# An antibody Fv against a bacterial carrier domain

A methionine near the start of a helix marked the middle of this site on a bacterial carrier domain-containing protein. On one side of it lay a patch of leucines, valines and phenylalanines, and on the other a rim rich in aspartate and glutamate.

Target sequence: MKDKIETIILEALNEVLEDNGIDHKLNSEDILFGDKGILDSMDLVNALVEIESRIADEFDKDISIVNEKAFSMKNSPFSNVNRLTEFVSELV

Starting Fv: VH: QVQLQQSGAELVKPGASVKLSCKASGYTFSYLLTYWVKQRPGQGLEWIGEIVTVLNYINFNEKFKSKATLTVDKSSSTAYMQLSSLTSEDSAVYYCTRMGRRSYWGQGTLVTVSA VL: DIQMTQSPASLSVSVGETVTITCRASENIGYRYAWYQQKQGKSPQLLVYAKRSSLDGVPSRFSGSGSGTQYSLKINSLQSEDFGSYYCQHHAGQSRTFGGGTKLEIK

Backbone model:
Amino acid sequence: MKDKIETIILEALNEVLEDNGIDHKLNSEDILFGDKGILDSMDLVNALVEIESRIADEFDKDISIVNEKAFSMKNSPFSNVNRLTEFVSELV
Amino acid sequence: QVQLQQSGAELVKPGASVKLSCKASGYTFSYLLTYWVKQRPGQGLEWIGEIVTVLNYINFNEKFKSKATLTVDKSSSTAYMQLSSLTSEDSAVYYCTRMGRRSYWGQGTLVTVSA
Amino acid sequence: DIQMTQSPASLSVSVGETVTITCRASENIGYRYAWYQQKQGKSPQLLVYAKRSSLDGVPSRFSGSGSGTQYSLKINSLQSEDFGSYYCQHHAGQSRTFGGGTKLEIK
């Protein structure tokens, strides 16, 4: 389950990068947002919407990745792929 | 389906403040990356700023940094923009929008500043 | 600040013609651009986002092209419902500046 969720996340993120003409393929350790991140705020939101859609299709489950728990966490779940994968896995 | 419902038209006096609202339905994302755009009568679009709640981030067009204040009420999925020290130059339609691969726009709020 | 210079400011054309609207960015923005349509009295609608020239609900006659500093919106086989205003926008870095707009009038 967690491996499938990571695959969905990586595919969505890489599609967003491809839309912007960026050839870099992300992996589980890449930094998403921030000083060394490859995404801007618009890219991140684009990716989150796509991830939610693909999770709904794959698991027949509607989730909201941006929720109260995300805002209460000390370390952002949106900072890298590993943290995002863990966070989304808890919602599925 | 995402919808952005904006507050109604405002008629205000110079020097006053006004607080515009933008309520999202369908997805919570709309209030979490909310752009605000100004359009004066017969003129083009001018972005004001963005509030990106998921990243604890507010970013402004420098022209509007002292004019506009952006906030979000997560419990009601509502974004707000307060405009201060109003002048006739602030008379415009103000849109809230979520930009990106999927773009959603509110219907606009007309603000008229009249002595 | 990245400036967007859009041309022409207005254009009067017939149904069935092909239209090209151009936008120049003051800096290289790669593919980080968008095009919007605004019909009179309505909110703007997204036509083109970045390298994705085709979006859900957008007729295939609309296409975007360009990279770096020069961008175009092409409307093939213009329809009567296409009149209105068109705006380019960049979304590079931390700003989201619009071009000055193009008013498209149908003859």
């Amino acid at each position: 389950m967690k491996d499938k969720i990571e695959t969905i996340i990586l595919e969505a993120l890489n599609e967003v990068l491809e839309d912007n003409g960026i050839d870099h393929k992300l992996n589980s350790e890449d930094i998403l947002f921030g000083d060394k991140g490859i995404l801007d705020s618009m890219d991140l939101v684009n990716a989150l919407v796509e991830i939610e859609s693909r999770i709904a299709d794959e698991f027949d489950k509607d989730i909201s990745i941006v929720n109260e728990k995300a805002f209460s966490m000390k370390n952002s779940p949106f900072s890298n792929v590993n943290r995002l994968t863990e966070f989304v896995s808890e919602l599925v | 389906q995402v919808q952005l419902q904006q507050s109604g038209a405002e008629l205000v006096k110079p020097g006053a403040s006004v607080k515009l609202s933008c309520k999202a339905s369908g997805y919570t994302f709309s209030y979490l990356l909310t752009y605000w755009v100004k359009q004066r009568p017969g003129q083009g679009l001018e972005w004001i700023g963005e509030i990106v709640t998921v990243l604890n981030y507010i970013n402004f067009n420098e022209k509007f940094k002292s004019k506009a204040t952006l906030t979000v009420d997560k419990s009601s999925s509502t974004a707000y923009m307060q405009l201060s020290s109003l002048t006739s130059e602030d008379s415009a339609v103000y849109y809230c929008t979520r930009m990106g691969r999927r773009s959603y726009w509110g219907q606009g709020t007309l603000v008229t500043v009249s002595a | 600040d990245i400036q967007m210079t859009q041309s022409p400011a207005s254009l009067s054309v017939s149904v069935g013609e092909t239209v090209t609207i151009t936008c120049r960015a003051s800096e290289n923005i790669g593919y980080r651009y968008a095009w919007y349509q605004q019909k009179q009295g309505k909110s703007p609608q997204l036509l083109v986002y970045a390298k994705r020239s085709s979006l859900d609900g957008v007729p295939s006659r609309f296409s975007g092209s360009g990279s770096g500093t020069q961008y175009s919106l092409k409307i093939n086989s213009l329809q009567s419902e296409d009149f209105g205003s068109y705006y380019c926008q960049h979304h590079a870095g931390q700003s989201r500046t619009f071009g000055g707009g193009t008013k498209l009038e149908i003859k």

Every structure and outcome below came from a model's predictions rather than from experiment. Binder residues carry H: for the heavy chain or L: for the light chain, numbered sequentially along each, and target residues have no prefix.

In the starting model, CDR-H1 and CDR-H2 covered the hydrophobic patch, including V45, L48, V66, F71 and F78. H:Y35, L:Y49 and L:H91 surrounded M42, while arginines from both chains met E15, D19, D40, D43 and E50. Each round was built on the best design so far and compared with it.

## The central helix and its flanks

Round 1 tested H:L32N+H:G100Y. The leucine had rested against V66 and F71, and the glycine had only grazed M42 and N46. Predicted binding was weaker, and the pair was dropped. H:N32 kept just a faint contact with V66, while H:Y100 reached V49. The binder shifted, separating H:Y35 from M42 and H:R101 from E15. A polar amide probably suited the hydrophobic patch poorly, or the tyrosine needed more room than the glycine had left.

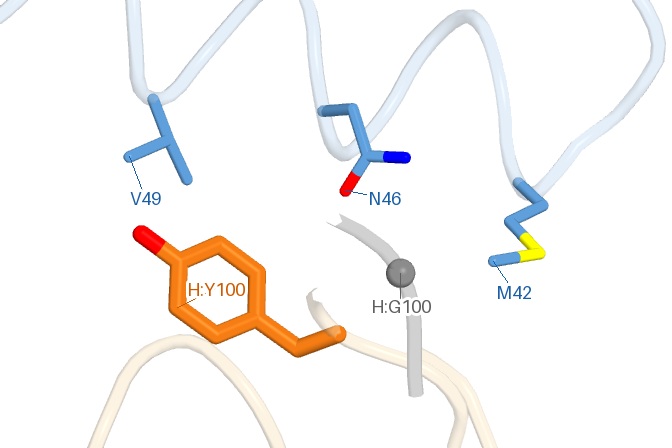
H:G100Y near M42, N46 and V49, with the old side chain in gray, the new one in orange and target residues in blue. These views use one predicted model apiece and draw its polar contacts as dashes; the text counts only contacts that most of the models share.

Round 2 made L:Y31W+L:R52K on the rim, where the tyrosine had lain over N20 and G21 and the arginine had formed salt bridges with E15 and D19. Predicted affinity stayed about the same, so neither was kept. The tryptophan covered the same residues as the tyrosine, and the lysine still touched D19 but made no salt bridge. Those bridges seemed dispensable, perhaps because H:R101 also served both acids in the starting design.

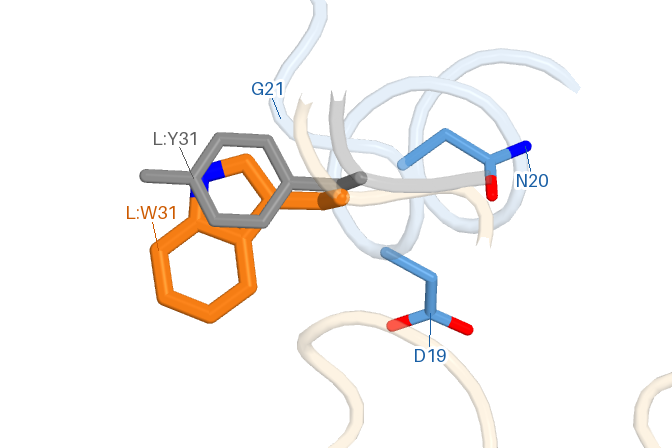
L:Y31W beside D19, N20 and G21.

Round 3 combined H:F29I+H:E50N+L:R32Y. H:F29 had packed against L48, V49, E52 and V66, and H:E50 had brushed S41. L:R32 had touched N20 and paired with D40 and D43. Predicted binding was much weaker, and the set was rejected. The model could no longer place the binder with confidence, leaving no new contacts to interpret. Removing a positive charge from between two aspartates was a plausible cause, but it could not be separated from the heavy-chain mutations.

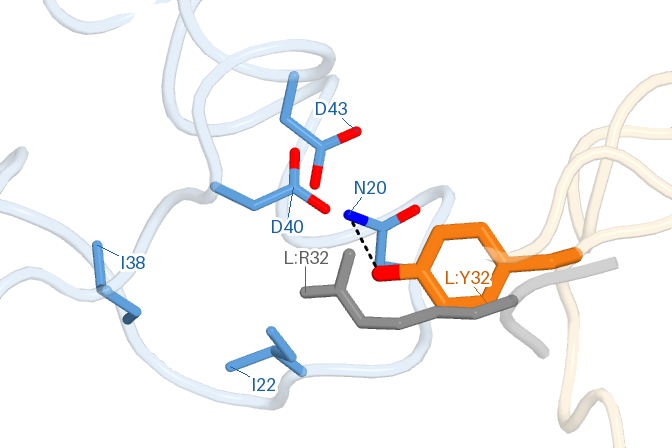
L:R32Y with N20, I22, I38, D40 and D43.

In round 4, L:Y31H alone replaced the ring over N20 and G21. There was no clear change in predicted affinity, and the starting design stayed in place. Histidine made the same contacts, although elsewhere H:F29 left L48 and L:R96 lost its hydrogen bond to S41. This edge of the site appeared indifferent to which ring covered it.

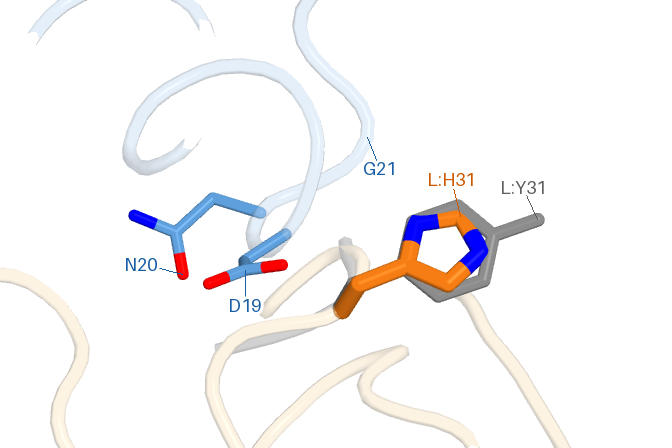
L:Y31H next to D19, N20 and G21.

Round 5 introduced H:R102H+L:Y31N+L:Y49T. H:R102 had formed a salt bridge with target E50, and L:Y31 had covered N20 and G21. The framework residue L:Y49 had packed on M42 and hydrogen-bonded to N46. The design had lower predicted affinity and was set aside. Neither H:H102 nor L:T49 held a stable contact, and L:N31 only skimmed D19 and N20. The pose moved, and H:Y35 also came off M42. Stripping two aromatic neighbours from the methionine may have been the main cost, though no variant isolated it.

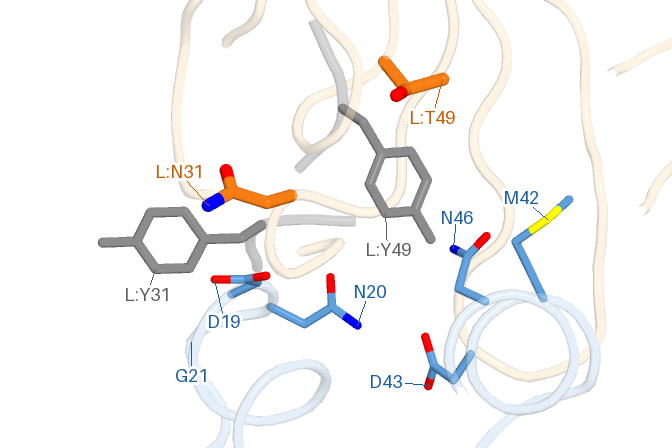
L:Y31N and L:Y49T with D19, N20, G21, M42, D43 and N46.

Round 6 tried H:L33F+H:G100R, changing the leucine on V45 and the glycine lying close to M42 and N46. Binding was predicted to be weaker, and neither mutation went forward. H:F33 contacted M42 in place of V45, and H:R100 reached V49. H:Y35 lost M42, and H:F29 lost L48 and V66. Both designs with a large residue at H:100 had thus gained V49 while pulling H:Y35 off the methionine. That suggested little room there, although each carried a second mutation.

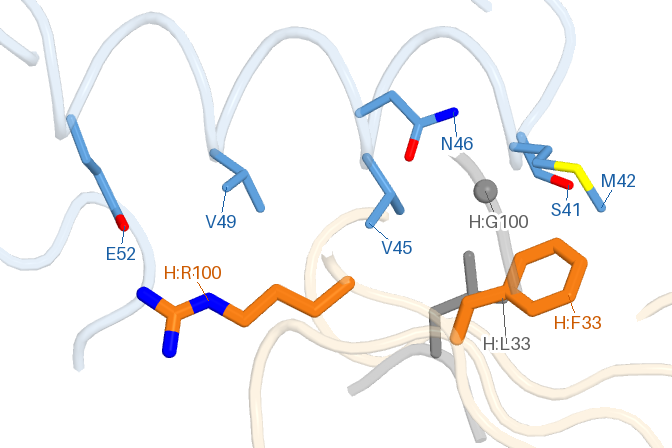
H:L33F and H:G100R among S41, M42, V45, N46, V49 and E52.

Round 7 paired H:R102K+L:K51T. The arginine had bridged to target E50, while the lysine had packed on D19 and shared a backbone-to-backbone hydrogen bond with it. Predicted affinity fell, so the pair was discarded. Neither replacement engaged the target consistently, and H:F29 again slipped from L48 and V66. Threonine has the same backbone groups as lysine, so its short, branched side chain may have changed how the loop sat against D19. The contribution of H:R102K remained unresolved.

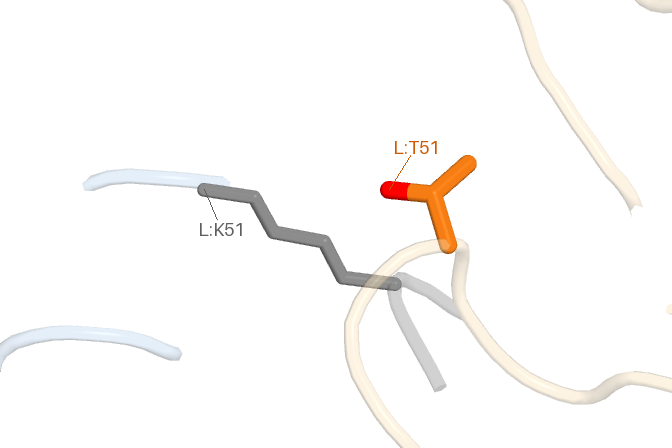
L:K51T, with the old binder laid onto the new pose and no target residue close enough to be drawn.

## The hydrophobic patch and the helix face

Round 8 made the single mutation H:V54Y at a valine that had touched V66, F71 and F78. Predicted binding was essentially unchanged, and the valine was retained. The tyrosine contacted V66 and F71 but not F78. Its extra bulk brought no new partners, possibly because the hydroxyl discouraged the ring from settling deeper among nonpolar side chains.

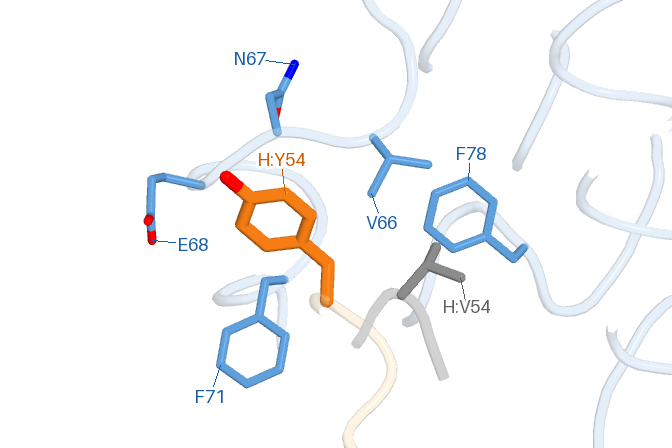
H:V54Y with V66, N67, E68, F71 and F78.

Round 9 brought together H:F29G+H:L32V+L:Y31F. H:F29 had spanned L48, V49, E52 and V66, H:L32 had met V66 and F71, and L:Y31 had lain on N20 and G21. Weaker predicted binding ruled the combination out. L:F31 preserved the tyrosine's contacts, but both smaller heavy-chain residues lost their hold on the target. The H:Y35 contact with M42 and the H:R101 bridge to D19 also disappeared. Shrinking two CDR-H1 side chains at once probably left too little cover over the patch.

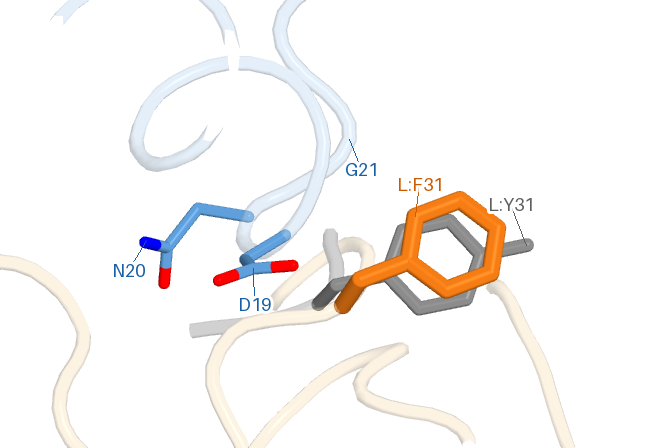
L:Y31F alongside D19, N20 and G21.

Round 10 tested H:L33Y+H:R102I, replacing the leucine on V45 and the arginine paired with target E50. Predicted binding was stronger, and this became the best design so far, with both mutations carried forward. H:Y33 stayed on V45, H:I102 lightly touched V49, and H:R101 gained a contact with V16. The ring may have covered V45 more fully, which phenylalanine had not done alongside H:G100R, but the contacts did not show which mutation helped. The salt bridge from H:102 was evidently not essential, so its loss alone was unlikely to explain rounds 5 and 7.

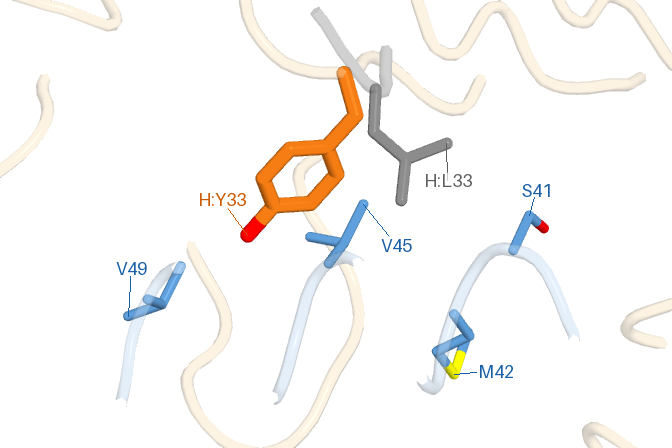
H:L33Y near S41, M42, V45 and V49.

## The start of the helix and the CDR-H2 contact

Round 11 changed one residue, L:R96Q. In the best design so far, this arginine had formed a salt bridge with D40, hydrogen-bonded to S41 and packed against M42. Predicted affinity dropped sharply, and the arginine stayed. Glutamine managed only a slight contact with M42. Being shorter and neutral, it apparently could not replace a side chain that supplied charge, hydrogen bonding and packing together at the start of the helix.

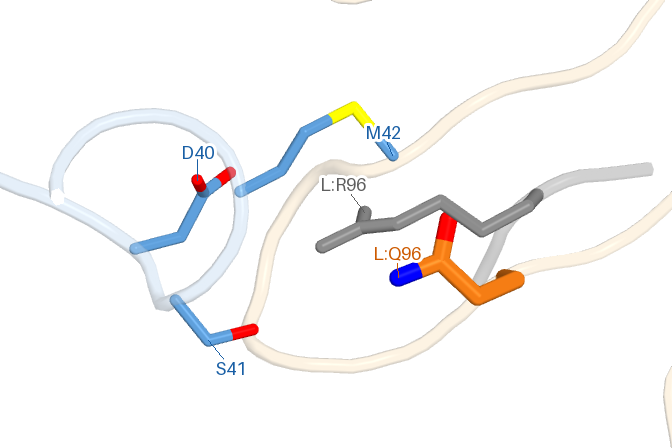
L:R96Q facing D40, S41 and M42.

Round 12 applied H:T53P+H:V54F+L:A50S. H:T53 had touched F71, H:V54 now lay against L48, V66 and F78, and L:A50 had rested on D19. The result was higher predicted affinity, and all three mutations entered the best design so far. H:F54 reached across V45, L48, V66, F71 and F78, while H:P53 stayed on F71. L:S50 hydrogen-bonded to N20, and H:M99 joined the packing around M42. A ring without tyrosine's hydroxyl may have fitted the patch better, perhaps steadied by the proline. The serine's new bond could equally have contributed.

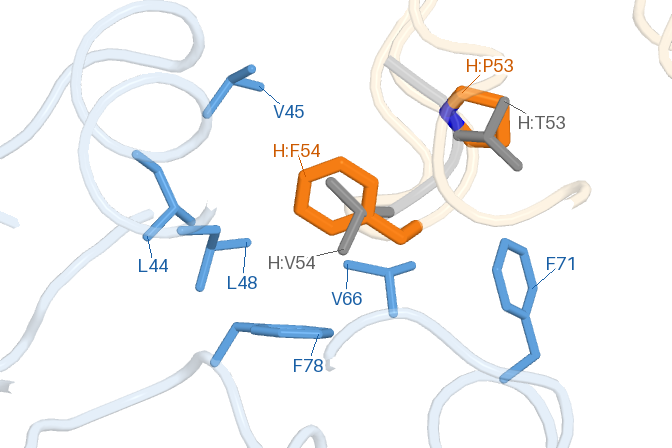
H:V54F and H:T53P against L44, V45, L48, V66, F71 and F78.

Round 13 put H:F54D alone at the position that had contacted V45, L48, V66, F71 and F78. Far weaker binding was predicted, and the phenylalanine was kept. Aspartate touched only V66 and F71, and the neighbouring contacts of H:P53 with F71, H:L55 with S41 and H:Y57 with F33 were lost. The likely cost was both lost packing and a charge pressed against a nonpolar surface on an already acidic target.

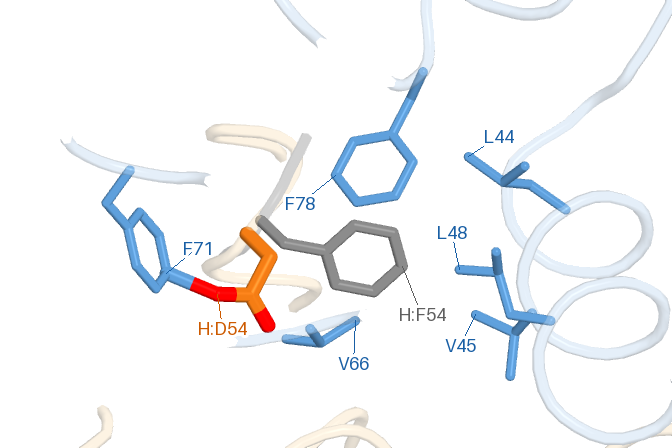
H:F54D with L44, V45, L48, V66, F71 and F78.

## CDR-H1 and the acidic rim

Round 14 combined H:S30T+H:F54L+H:R101K. The serine had touched V66, and the phenylalanine had stretched from V45 and L48 to V66, F71 and F78. The arginine had bridged E15, D19 and E50, packed on V16 and N46, and made a backbone hydrogen bond with N46. Predicted affinity was much lower, and none of the three was adopted. H:T30 made no lasting contact, and H:L54 fell short of V45 and L48. H:K101 kept N46 and E50 but lost E15, V16 and D19. Lysine probably could not span the acids as the broad guanidinium group had, though the reduced hydrophobic packing may have mattered as much.

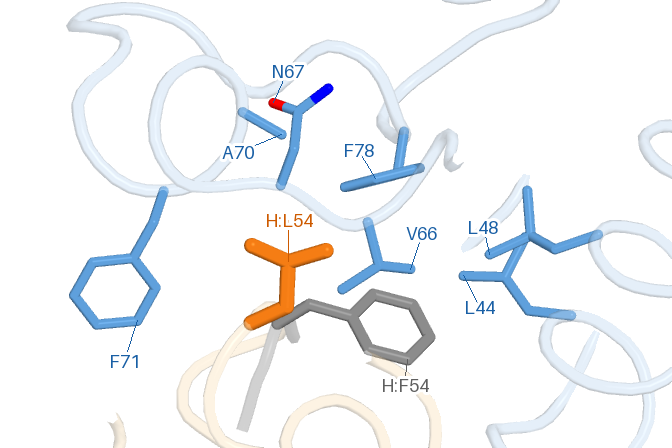
H:F54L among L44, L48, V66, N67, A70, F71 and F78.

Round 15 made L:Y31A+L:R52K, removing the ring over N20 and G21 and the arginine that had paired with E15 and D19. Predicted binding held roughly level, and the best design so far was unchanged. L:A31 touched N20 and formed a backbone-to-backbone hydrogen bond with it, while L:K52 only grazed the acids. Together with rounds 2 and 4, this suggested that neither original side chain contributed much.

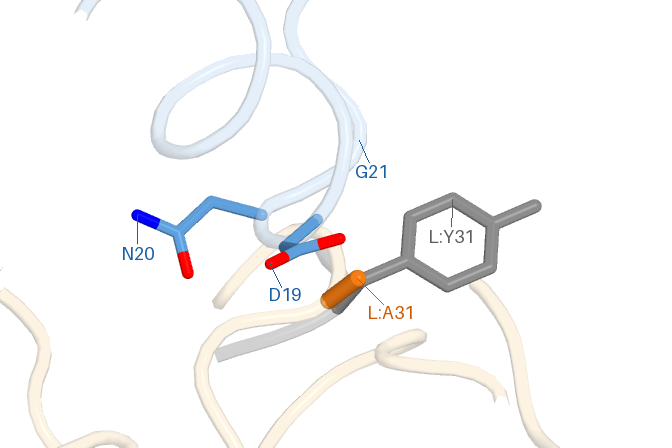
L:Y31A beside D19, N20 and G21.

Round 16 tested H:F29R. By then the phenylalanine had left its starting partners and touched only F71. Predicted affinity rose, and the mutation was kept. The arginine made no persistent contact with the target, but H:Y31 gained packing on L48. The contacts did not fully explain the gain. CDR-H1 may have settled differently, or the added positive charge may have suited the acidic target at longer range.

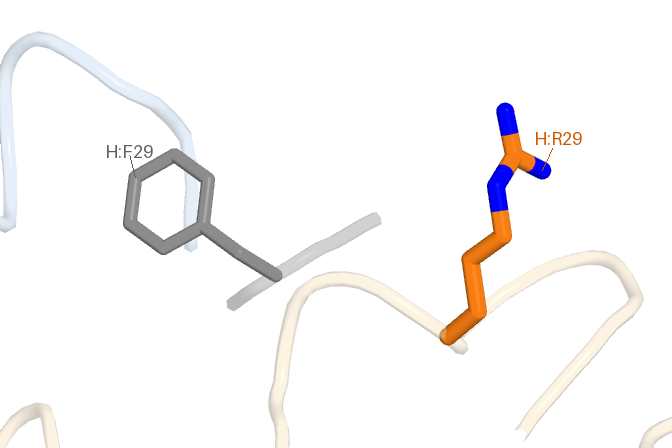
H:F29R, with the old binder laid onto the new pose and no target residue near enough to be drawn.

## The whole interface

The round 16 design was the best overall, carrying H:F29R+H:L33Y+H:T53P+H:V54F+H:R102I+L:A50S. Its interface was modelled with confidence, and its predicted binding was far stronger than that of the starting Fv.

Final Fv: VH: QVQLQQSGAELVKPGASVKLSCKASGYTRSYLYTYWVKQRPGQGLEWIGEIVPFLNYINFNEKFKSKATLTVDKSSSTAYMQLSSLTSEDSAVYYCTRMGRISYWGQGTLVTVSA VL: DIQMTQSPASLSVSVGETVTITCRASENIGYRYAWYQQKQGKSPQLLVYSKRSSLDGVPSRFSGSGSGTQYSLKINSLQSEDFGSYYCQHHAGQSRTFGGGTKLEIK

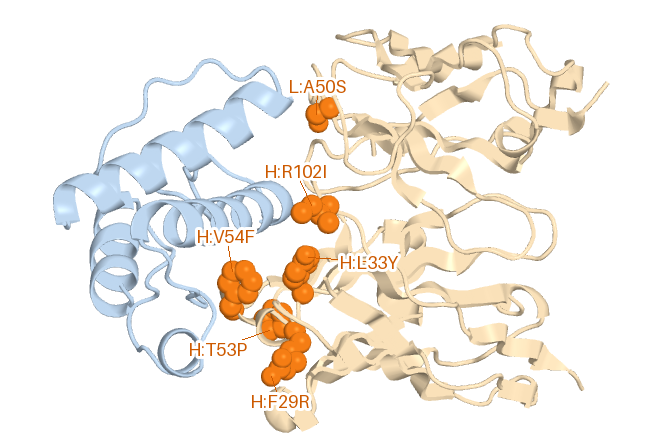
The whole final complex, with the target in pale blue, the binder in pale orange and the side chains that differ from the start as orange spheres.

The predictions favored a large nonpolar ring at H:54, reaching V45, L48, V66, F71 and F78, and a long, positively charged arginine at L:96, meeting D40, S41 and M42. Single mutations supported these two positions most directly. The favored model also placed H:Y33 on V45 and H:Y31 on L48 and V66, and enclosed M42 with H:Y35, H:M99, L:Y49 and L:H91.

On the acidic side, the predictions favored keeping arginine at H:101 for E15, D19 and E50, arginine at L:32 for D40 and D43, and lysine at L:51 against D19, although that evidence came from combined mutations. L:31 and L:52 tolerated substitution, and H:102 needed no salt bridge. The clearest things to avoid were an acid at H:54 and a shorter, neutral residue at L:96. Less certainly, the predictions also disfavored bulk at H:100, a smaller or polar residue at H:32, and the loss of aromatic cover around M42.